Client: A site that mixes lysines and arginine with exposed hydrophobic side chains asks a binder to handle both charge and grease. Mine is on the protein component of Spiroplasma ribonuclease P.

Target: MTNAKKLRIVKKNHEFQDIINKKRFVKNNLFVVYFFKKEDQFLRYGISVGKKLGNAVLRNKAKRQVRMIMRTHLEEISLIKADIIILVRNNFLRSDFKESSNLLVGLIKNIK

Starting binder: YEEEFEDILSQVDLDDRDLIFIRGAYRLAEAGGDIEVALELAENYAAEMSPRQLRRLIRLLERVHAAN

Backbone model:
Amino acid sequence: MTNAKKLRIVKKNHEFQDIINKKRFVKNNLFVVYFFKKEDQFLRYGISVGKKLGNAVLRNKAKRQVRMIMRTHLEEISLIKADIIILVRNNFLRSDFKESSNLLVGLIKNIK
Amino acid sequence: YEEEFEDILSQVDLDDRDLIFIRGAYRLAEAGGDIEVALELAENYAAEMSPRQLRRLIRLLERVHAAN
């Protein structure tokens, strides 16, 4: 069933740059997800929160909540073959967390 | 347009991660892509720009997009 025991993280700036420069993304009201499809590599993800969302405390809270969504839904998404960057839109922290979780997971499944 | 873009960026001390997204906004506009995402990237990642500098960047992105 699962080929990964936990999700891998995109950390390095040049990896963010490579993915963003593909200019391919899916979006909804809460997220923009840039993606780079892979043939043989399972999902890696990075998170970016723009400074307009809030101060460092709020931005870190947003990142923690997105990481929780990703971990909780590992079985649904870990086999998707792509590198993604999740951009959190400014309304995320004001939105219902369960609804936001469903929106993010549904969006990630749409990059296929 | 690229010379004007680099001039705008030279006036602000942005960190490397912010620059990735702001340059991504320029490239998206240049490709004729989704202008609303390009403007959102600029607004969210150019936090260190003054309102005047940000307006200049936004107008440039719109002009670049309209030209492509």
């Amino acid at each position: 069933m699962t080929n990964a025991k936990k999700l891998r993280i995109v950390k390095k700036n040049h990896e963010f740059q490579d993915i963003i420069n593909k200019k391919r993304f899916v979006k909804n009201n809460l997220f923009v997800v840039y993606f780079f499809k892979k043939e043989d590599q399972f999902l890696r993800y990075g998170i970016s929160v723009g400074k307009k969302l809030g101060n460092a405390v709020l931005r870190n809270k947003a990142k923690r909540q997105v990481r929780m969504i990703m971990r909780t839904h590992l079985e649904e998404i870990s086999l998707i073959k792509a590198d993604i960057i999740i951009l959190v839109r400014n309304n995320f922290l004001r939105s219902d967390f369960k609804e936001s979780s469903n929106l993010l997971v549904g969006l990630i499944k749409n990059i296929k | 347009y690229e010379e004007e873009f680099e001039d705008i960026l030279s006036q602000v001390d942005l960190d490397d991660r912010d620059l990735i997204f702001i340059r991504g906004a320029y490239r998206l506009a240049e490709a004729g892509g989704d202008i609303e995402v390009a403007l959102e990237l600029a607004e969210n990642y150019a936090a260190e720009m003054s309102p005047r500098q940000l307006r200049r960047l936004i107008r440039l992105l719109e002009r670049v997009h309209a030209a492509n």

Consultant: Every structure and binding verdict here comes from a computed interface, not a measurement. Each variant builds on the running best, initially your starting binder.

Client: How would you rate I20N/E43D/E48R?

Consultant: Very harmful, most likely; no reliable pose emerges. Binder I20 lies against target N13, F16, Q17 and I20, and binder E43 pairs with target K52. Lost hydrophobic packing or a shorter acid could be responsible, as could an arginine near target K51.

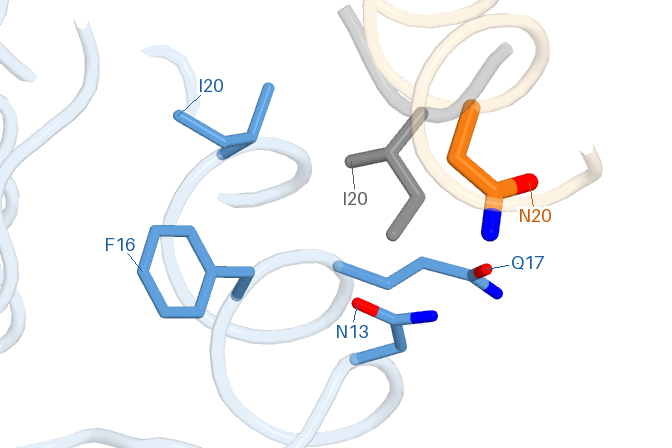
I20N, laid onto the earlier pose, by target N13, F16, Q17 and I20, with the old side chain gray, the new orange and the target blue. In every panel, a dashed line is a polar contact in that particular model; some don't hold up in repeat predictions, and the text doesn't count them.

Client: Would I20L alone strengthen binding?

Consultant: No, it is predicted to weaken sharply, with no dependable pose. Leucine is just as greasy but branches differently, so this target patch probably selects for shape.

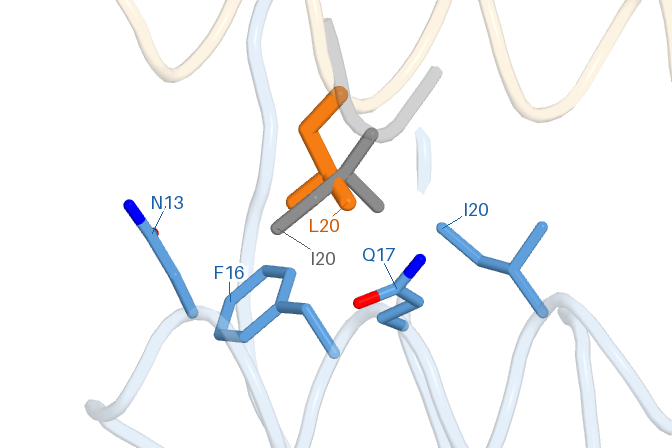
I20L beside target N13, F16, Q17 and I20.

Client: Does F21H/N44D/A47P make a stronger or weaker binder?

Consultant: Much weaker, by prediction, and its placement is uncertain. Binder F21 rests on target F16, I20, S48, I85 and L87, a largely nonpolar surface that may suit histidine poorly. The other edits sit by target K51, so blame is unresolved.

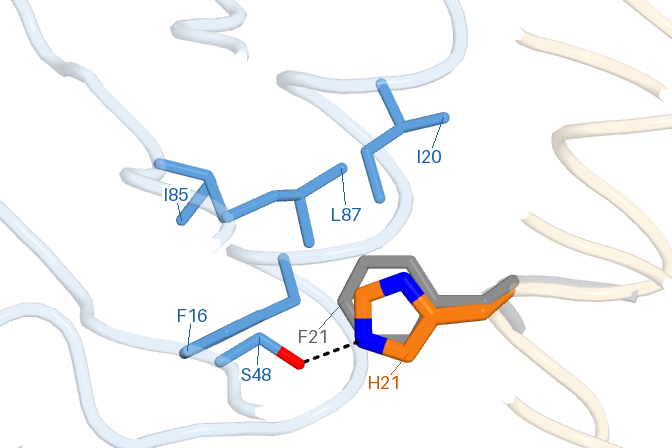
F21H with target F16, I20, S48, I85 and L87.

Client: Does R17E/R27F bind less well than the running best?

Consultant: Yes, less well in the model. Binder R17 hydrogen-bonds to the target's K11 backbone and N13, and lies against F16. Glutamate trades that for a salt bridge to target K63, and the pose shifts. Binder F27 gives up a hydrogen bond to target N21 while packing against I20, N21 and K23.

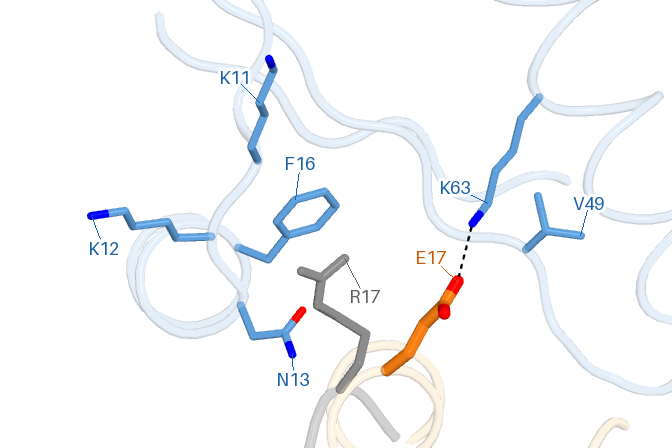
R17E amid target K11, N13, F16 and K63.

Client: Is L9I/I35L/A47G worse at binding?

Consultant: No, it's predicted to be better, and becomes the running best. Binder positions 9 and 35 make no lasting target contact. Where alanine grazes target K51, glycine hydrogen-bonds to it through the backbone, and binder N44 settles against target G50 and K52, although binder D15 and D18 lose their K51 salt bridges. Loop flexibility may help, but no edit is isolated.

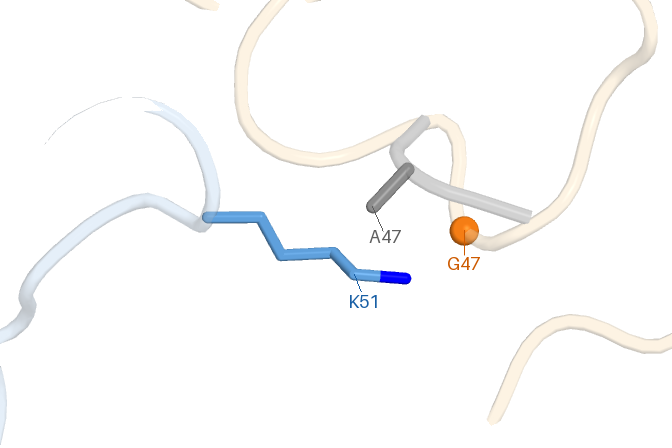
A47G next to target K51.

Client: True or false: R17F/R27Y/G47Y costs binding.

Consultant: True, a large predicted loss, without a credible pose. Phenylalanine cannot supply binder R17's hydrogen bonds, and tyrosine may crowd the loop by target K51. Binder R27 now only brushes target K23.

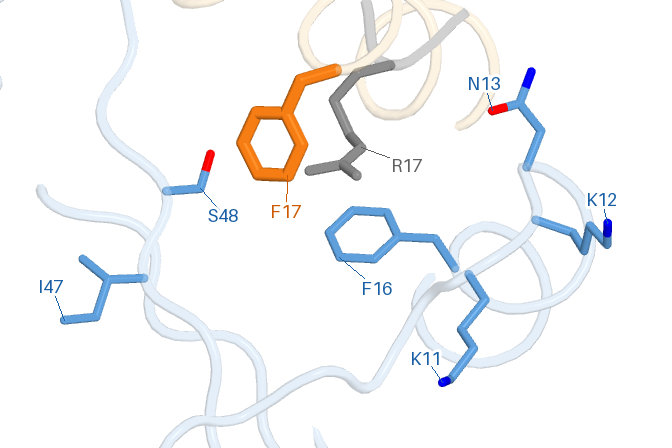
R17F near target K11, N13 and F16.

Client: What's your rating of R27N/N44F?

Consultant: Harmful, most likely. Binder N27 skims target N21 and K23. Binder F44 keeps the backbone bond to target K51 and packs against R89 and N90, but loses the hydrogen bond to K52's backbone. Extra packing may not replace a polar fit.

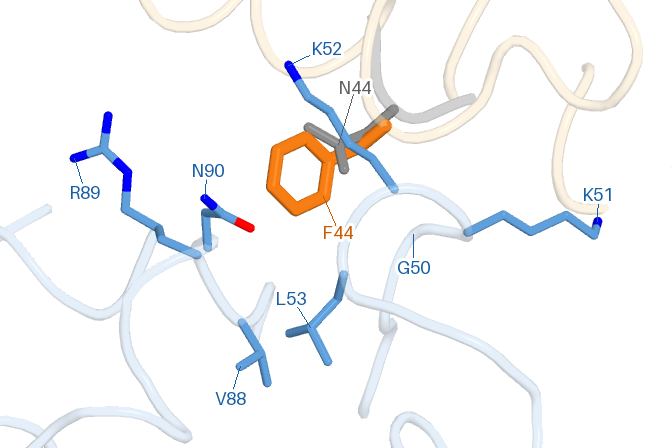
N44F among target G50, K51, K52, R89 and N90.

Client: With R17V/Y45N, would binding get stronger?

Consultant: No, expect it to weaken greatly; the complex is not placed with confidence. Valine lacks binder R17's hydrogen-bonding tip, and asparagine lacks the reach of binder Y45, which bonds to target S48 and covers G50. Either could matter.

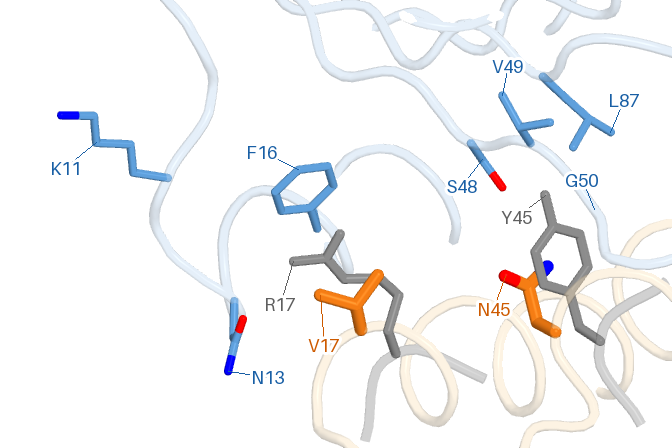
Y45N and R17V with target K11, N13, F16, S48 and G50.

Client: Stronger or weaker with N44K/E48D?

Consultant: Far weaker, as modelled. Binder K44 loses asparagine's hydrogen bonds and only grazes the target, perhaps repelled by K51, K52 and R89. Binder position 48 drops its faint touch on target K51, and binder E43 loses its bridge to K52.

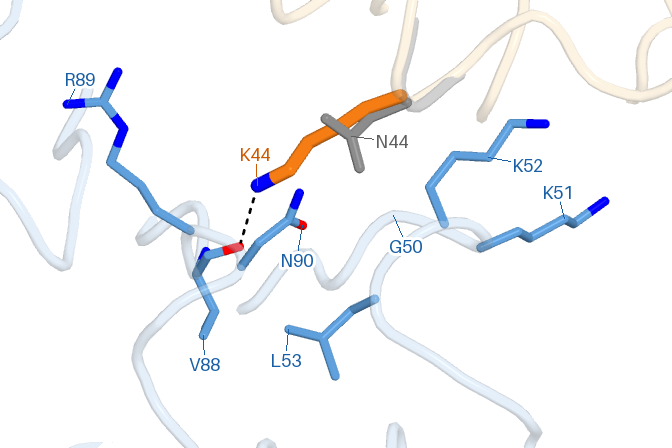
N44K facing target G50, K51, K52 and R89.

Client: Does R17F/A31L/E36A bind less well?

Consultant: Yes, far less well by prediction, with no trustworthy pose. Besides removing binder R17's hydrogen bonds, it enlarges a small residue against target K23 and deletes binder E36's salt bridges to target K27 and R89.

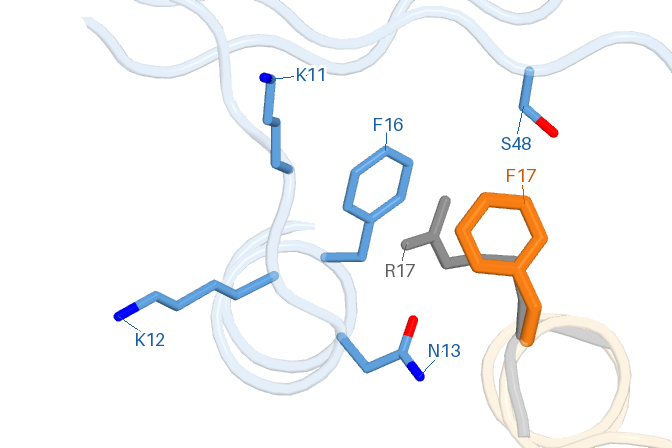
R17F, laid onto the earlier pose, near target K11, N13 and F16.

Client: Is E36K/N44Y worse than the running best?

Consultant: Yes, much worse in the calculation, which finds no convincing pose. Lysine puts positive charge where an acid pairs with target K27 and R89, and tyrosine may be too bulky beside target G50 and K52.

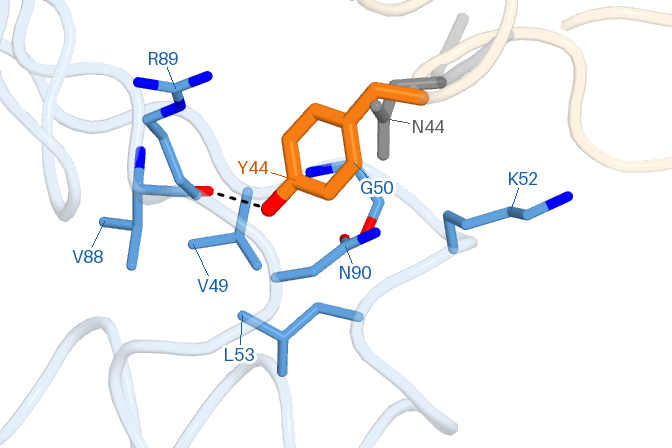
N44Y with target G50, K52, R89 and N90.

Client: True or false: I20G/L28I/E43D loses binding.

Consultant: True, heavily so in the prediction, and the pose is unresolved. Glycine removes the side chain lying on target F16 and I20. The other edits reshape the contact with target K23 and F25 and shorten the reach to K52.

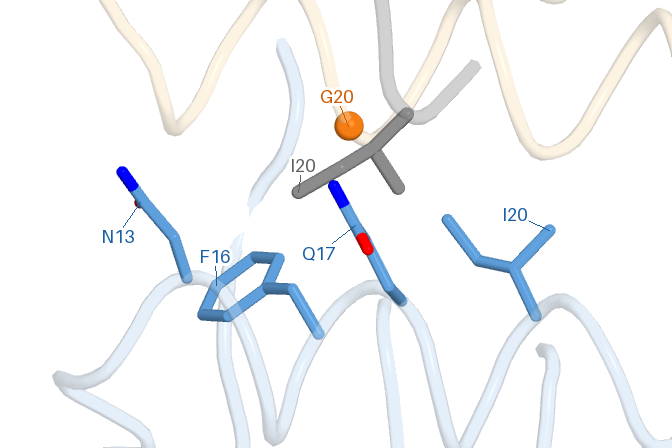
I20G by target N13, F16, Q17 and I20.

Client: Can you rate L28M/E36D?

Consultant: Very harmful, most likely, with no reliable pose. Methionine may fit target K23 and F25 less snugly, or aspartate may fall short of K27 and R89. Keeping the chemical class evidently isn't always enough.

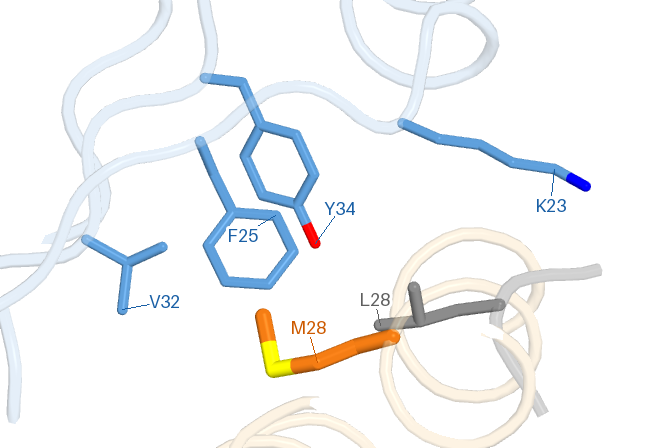
L28M near target K23, F25 and Y34.

Client: Would R27N/A31S improve binding?

Consultant: Yes, it is predicted to strengthen, making this the running best. Binder N27 brushes target N21 and K23, while S31 touches K23 more lightly than alanine does. These contacts don't explain the gain. Since R27N also accompanies N44F, suspicion for that earlier loss shifts toward the phenylalanine.

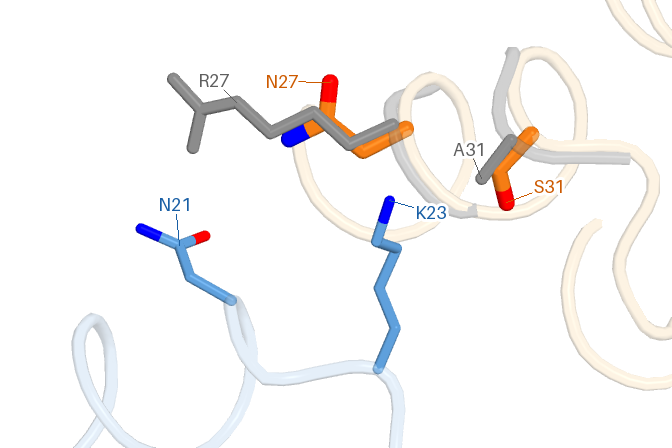
R27N and A31S beside target N21 and K23.

Client: Would you call G24L stronger or weaker?

Consultant: Much weaker, the model suggests, offering no firm pose. Binder G24 just meets target I20, so there is probably no room for leucine.

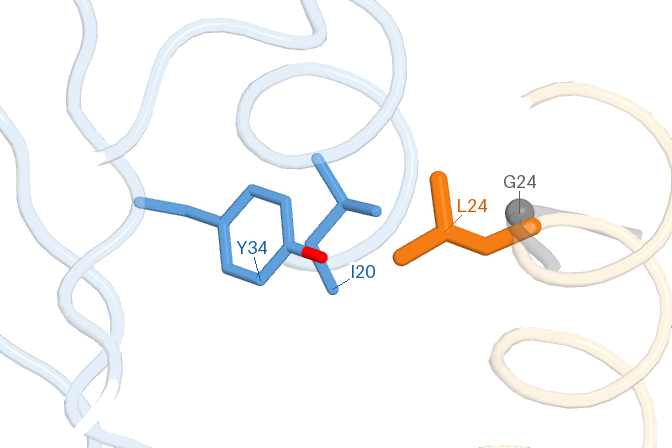
G24L with target I20 and Y34.

Client: Does F21H/L28M/G47P bind less well?

Consultant: Yes, far less well is the prediction. Binder H21 hydrogen-bonds to target S48 but leaves F16 and I20. Binder M28 adds contact with target Y34, while P47 replaces the hydrogen bond to target K51 with packing. Binder E36 loses its salt bridges and V37 leaves target F25, so the damage looks widespread.

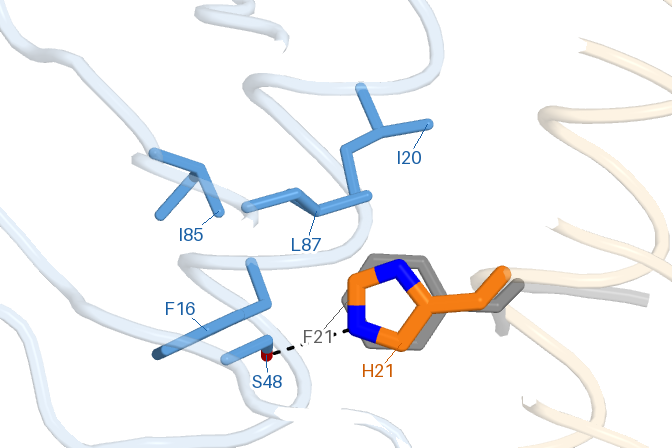
F21H amid target F16, I20, S48 and L87.

Client: Is D16N/R17Y/D34E worse?

Consultant: Yes, predicted to be far worse. Binder N16 packs against target N13, and binder E34 preserves the contacts with target F25 and K27. Binder Y17 stays on target F16 but drops the hydrogen bonds to K11 and N13, a plausible cause, though binder N44 also leaves target K52.

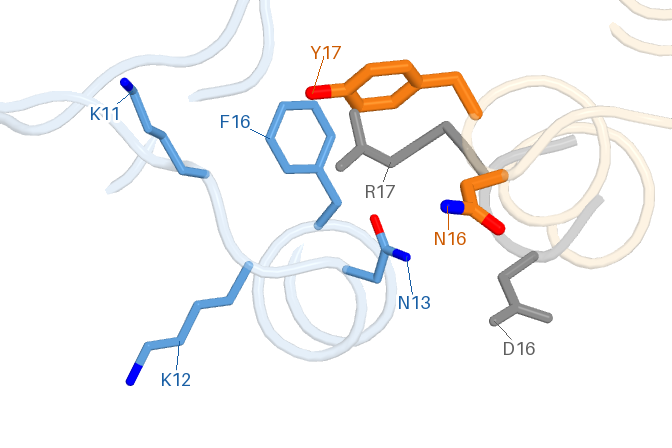
R17Y and D16N by target K11, N13 and F16.

Client: True or false: F21L sacrifices some binding.

Consultant: False; it gains predicted binding and becomes the running best. Leucine keeps target F16 and I20 while releasing S48 and L87. Binder D16 gains a hydrogen bond to target N13, and binder N44 bonds to N90 instead of K52's backbone. A smaller nonpolar side chain may let the helix seat better.

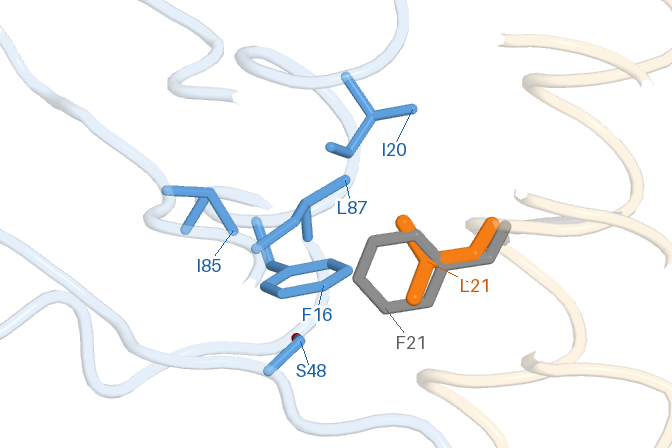
F21L with target F16, I20, S48 and L87.

Client: Which design comes out best overall?

Consultant: That one, carrying L9I/F21L/R27N/A31S/I35L/A47G. It has a confidently modelled interface and is predicted to bind far better than the start.

Final binder: YEEEFEDIISQVDLDDRDLILIRGAYNLAESGGDLEVALELAENYAGEMSPRQLRRLIRLLERVHAAN

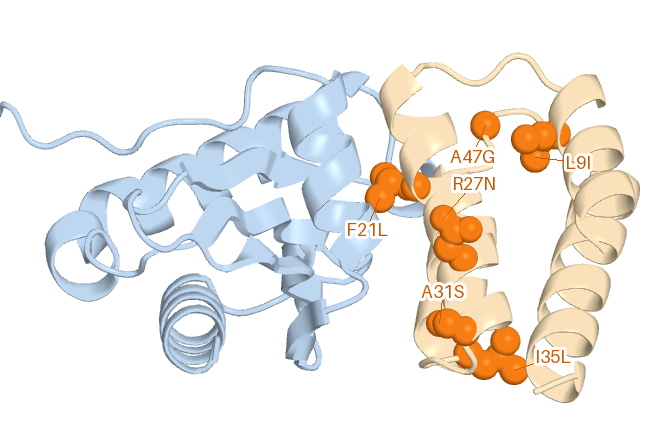
The final complex, target pale blue and binder pale orange, with side chains that differ from the start as orange spheres.

Client: So what does this target want?

Consultant: The predictions favor isoleucine at binder position 20 and leucine at 21 against target F16 and I20, with glycine at 24; single edits support these choices. Evidence elsewhere comes from combined edits and the modelled contacts. It favors binder R17 for hydrogen bonds to target K11 and N13, binder L28 and V37 on target F25, and binder N44 and Y45 along the target stretch from S48 to K51, with a glycine nearby at binder 47. Acids at binder 34, 36, 40 and 43 meet target K27, R89 and K52.

The predictions disfavor bulk at binder 24 and 44, histidine at 21, replacing R17, and positive charge at 36 or 44. Nor do they reward every salt bridge: those from binder D15 and D18 to target K51 return in several variants expected to bind worse.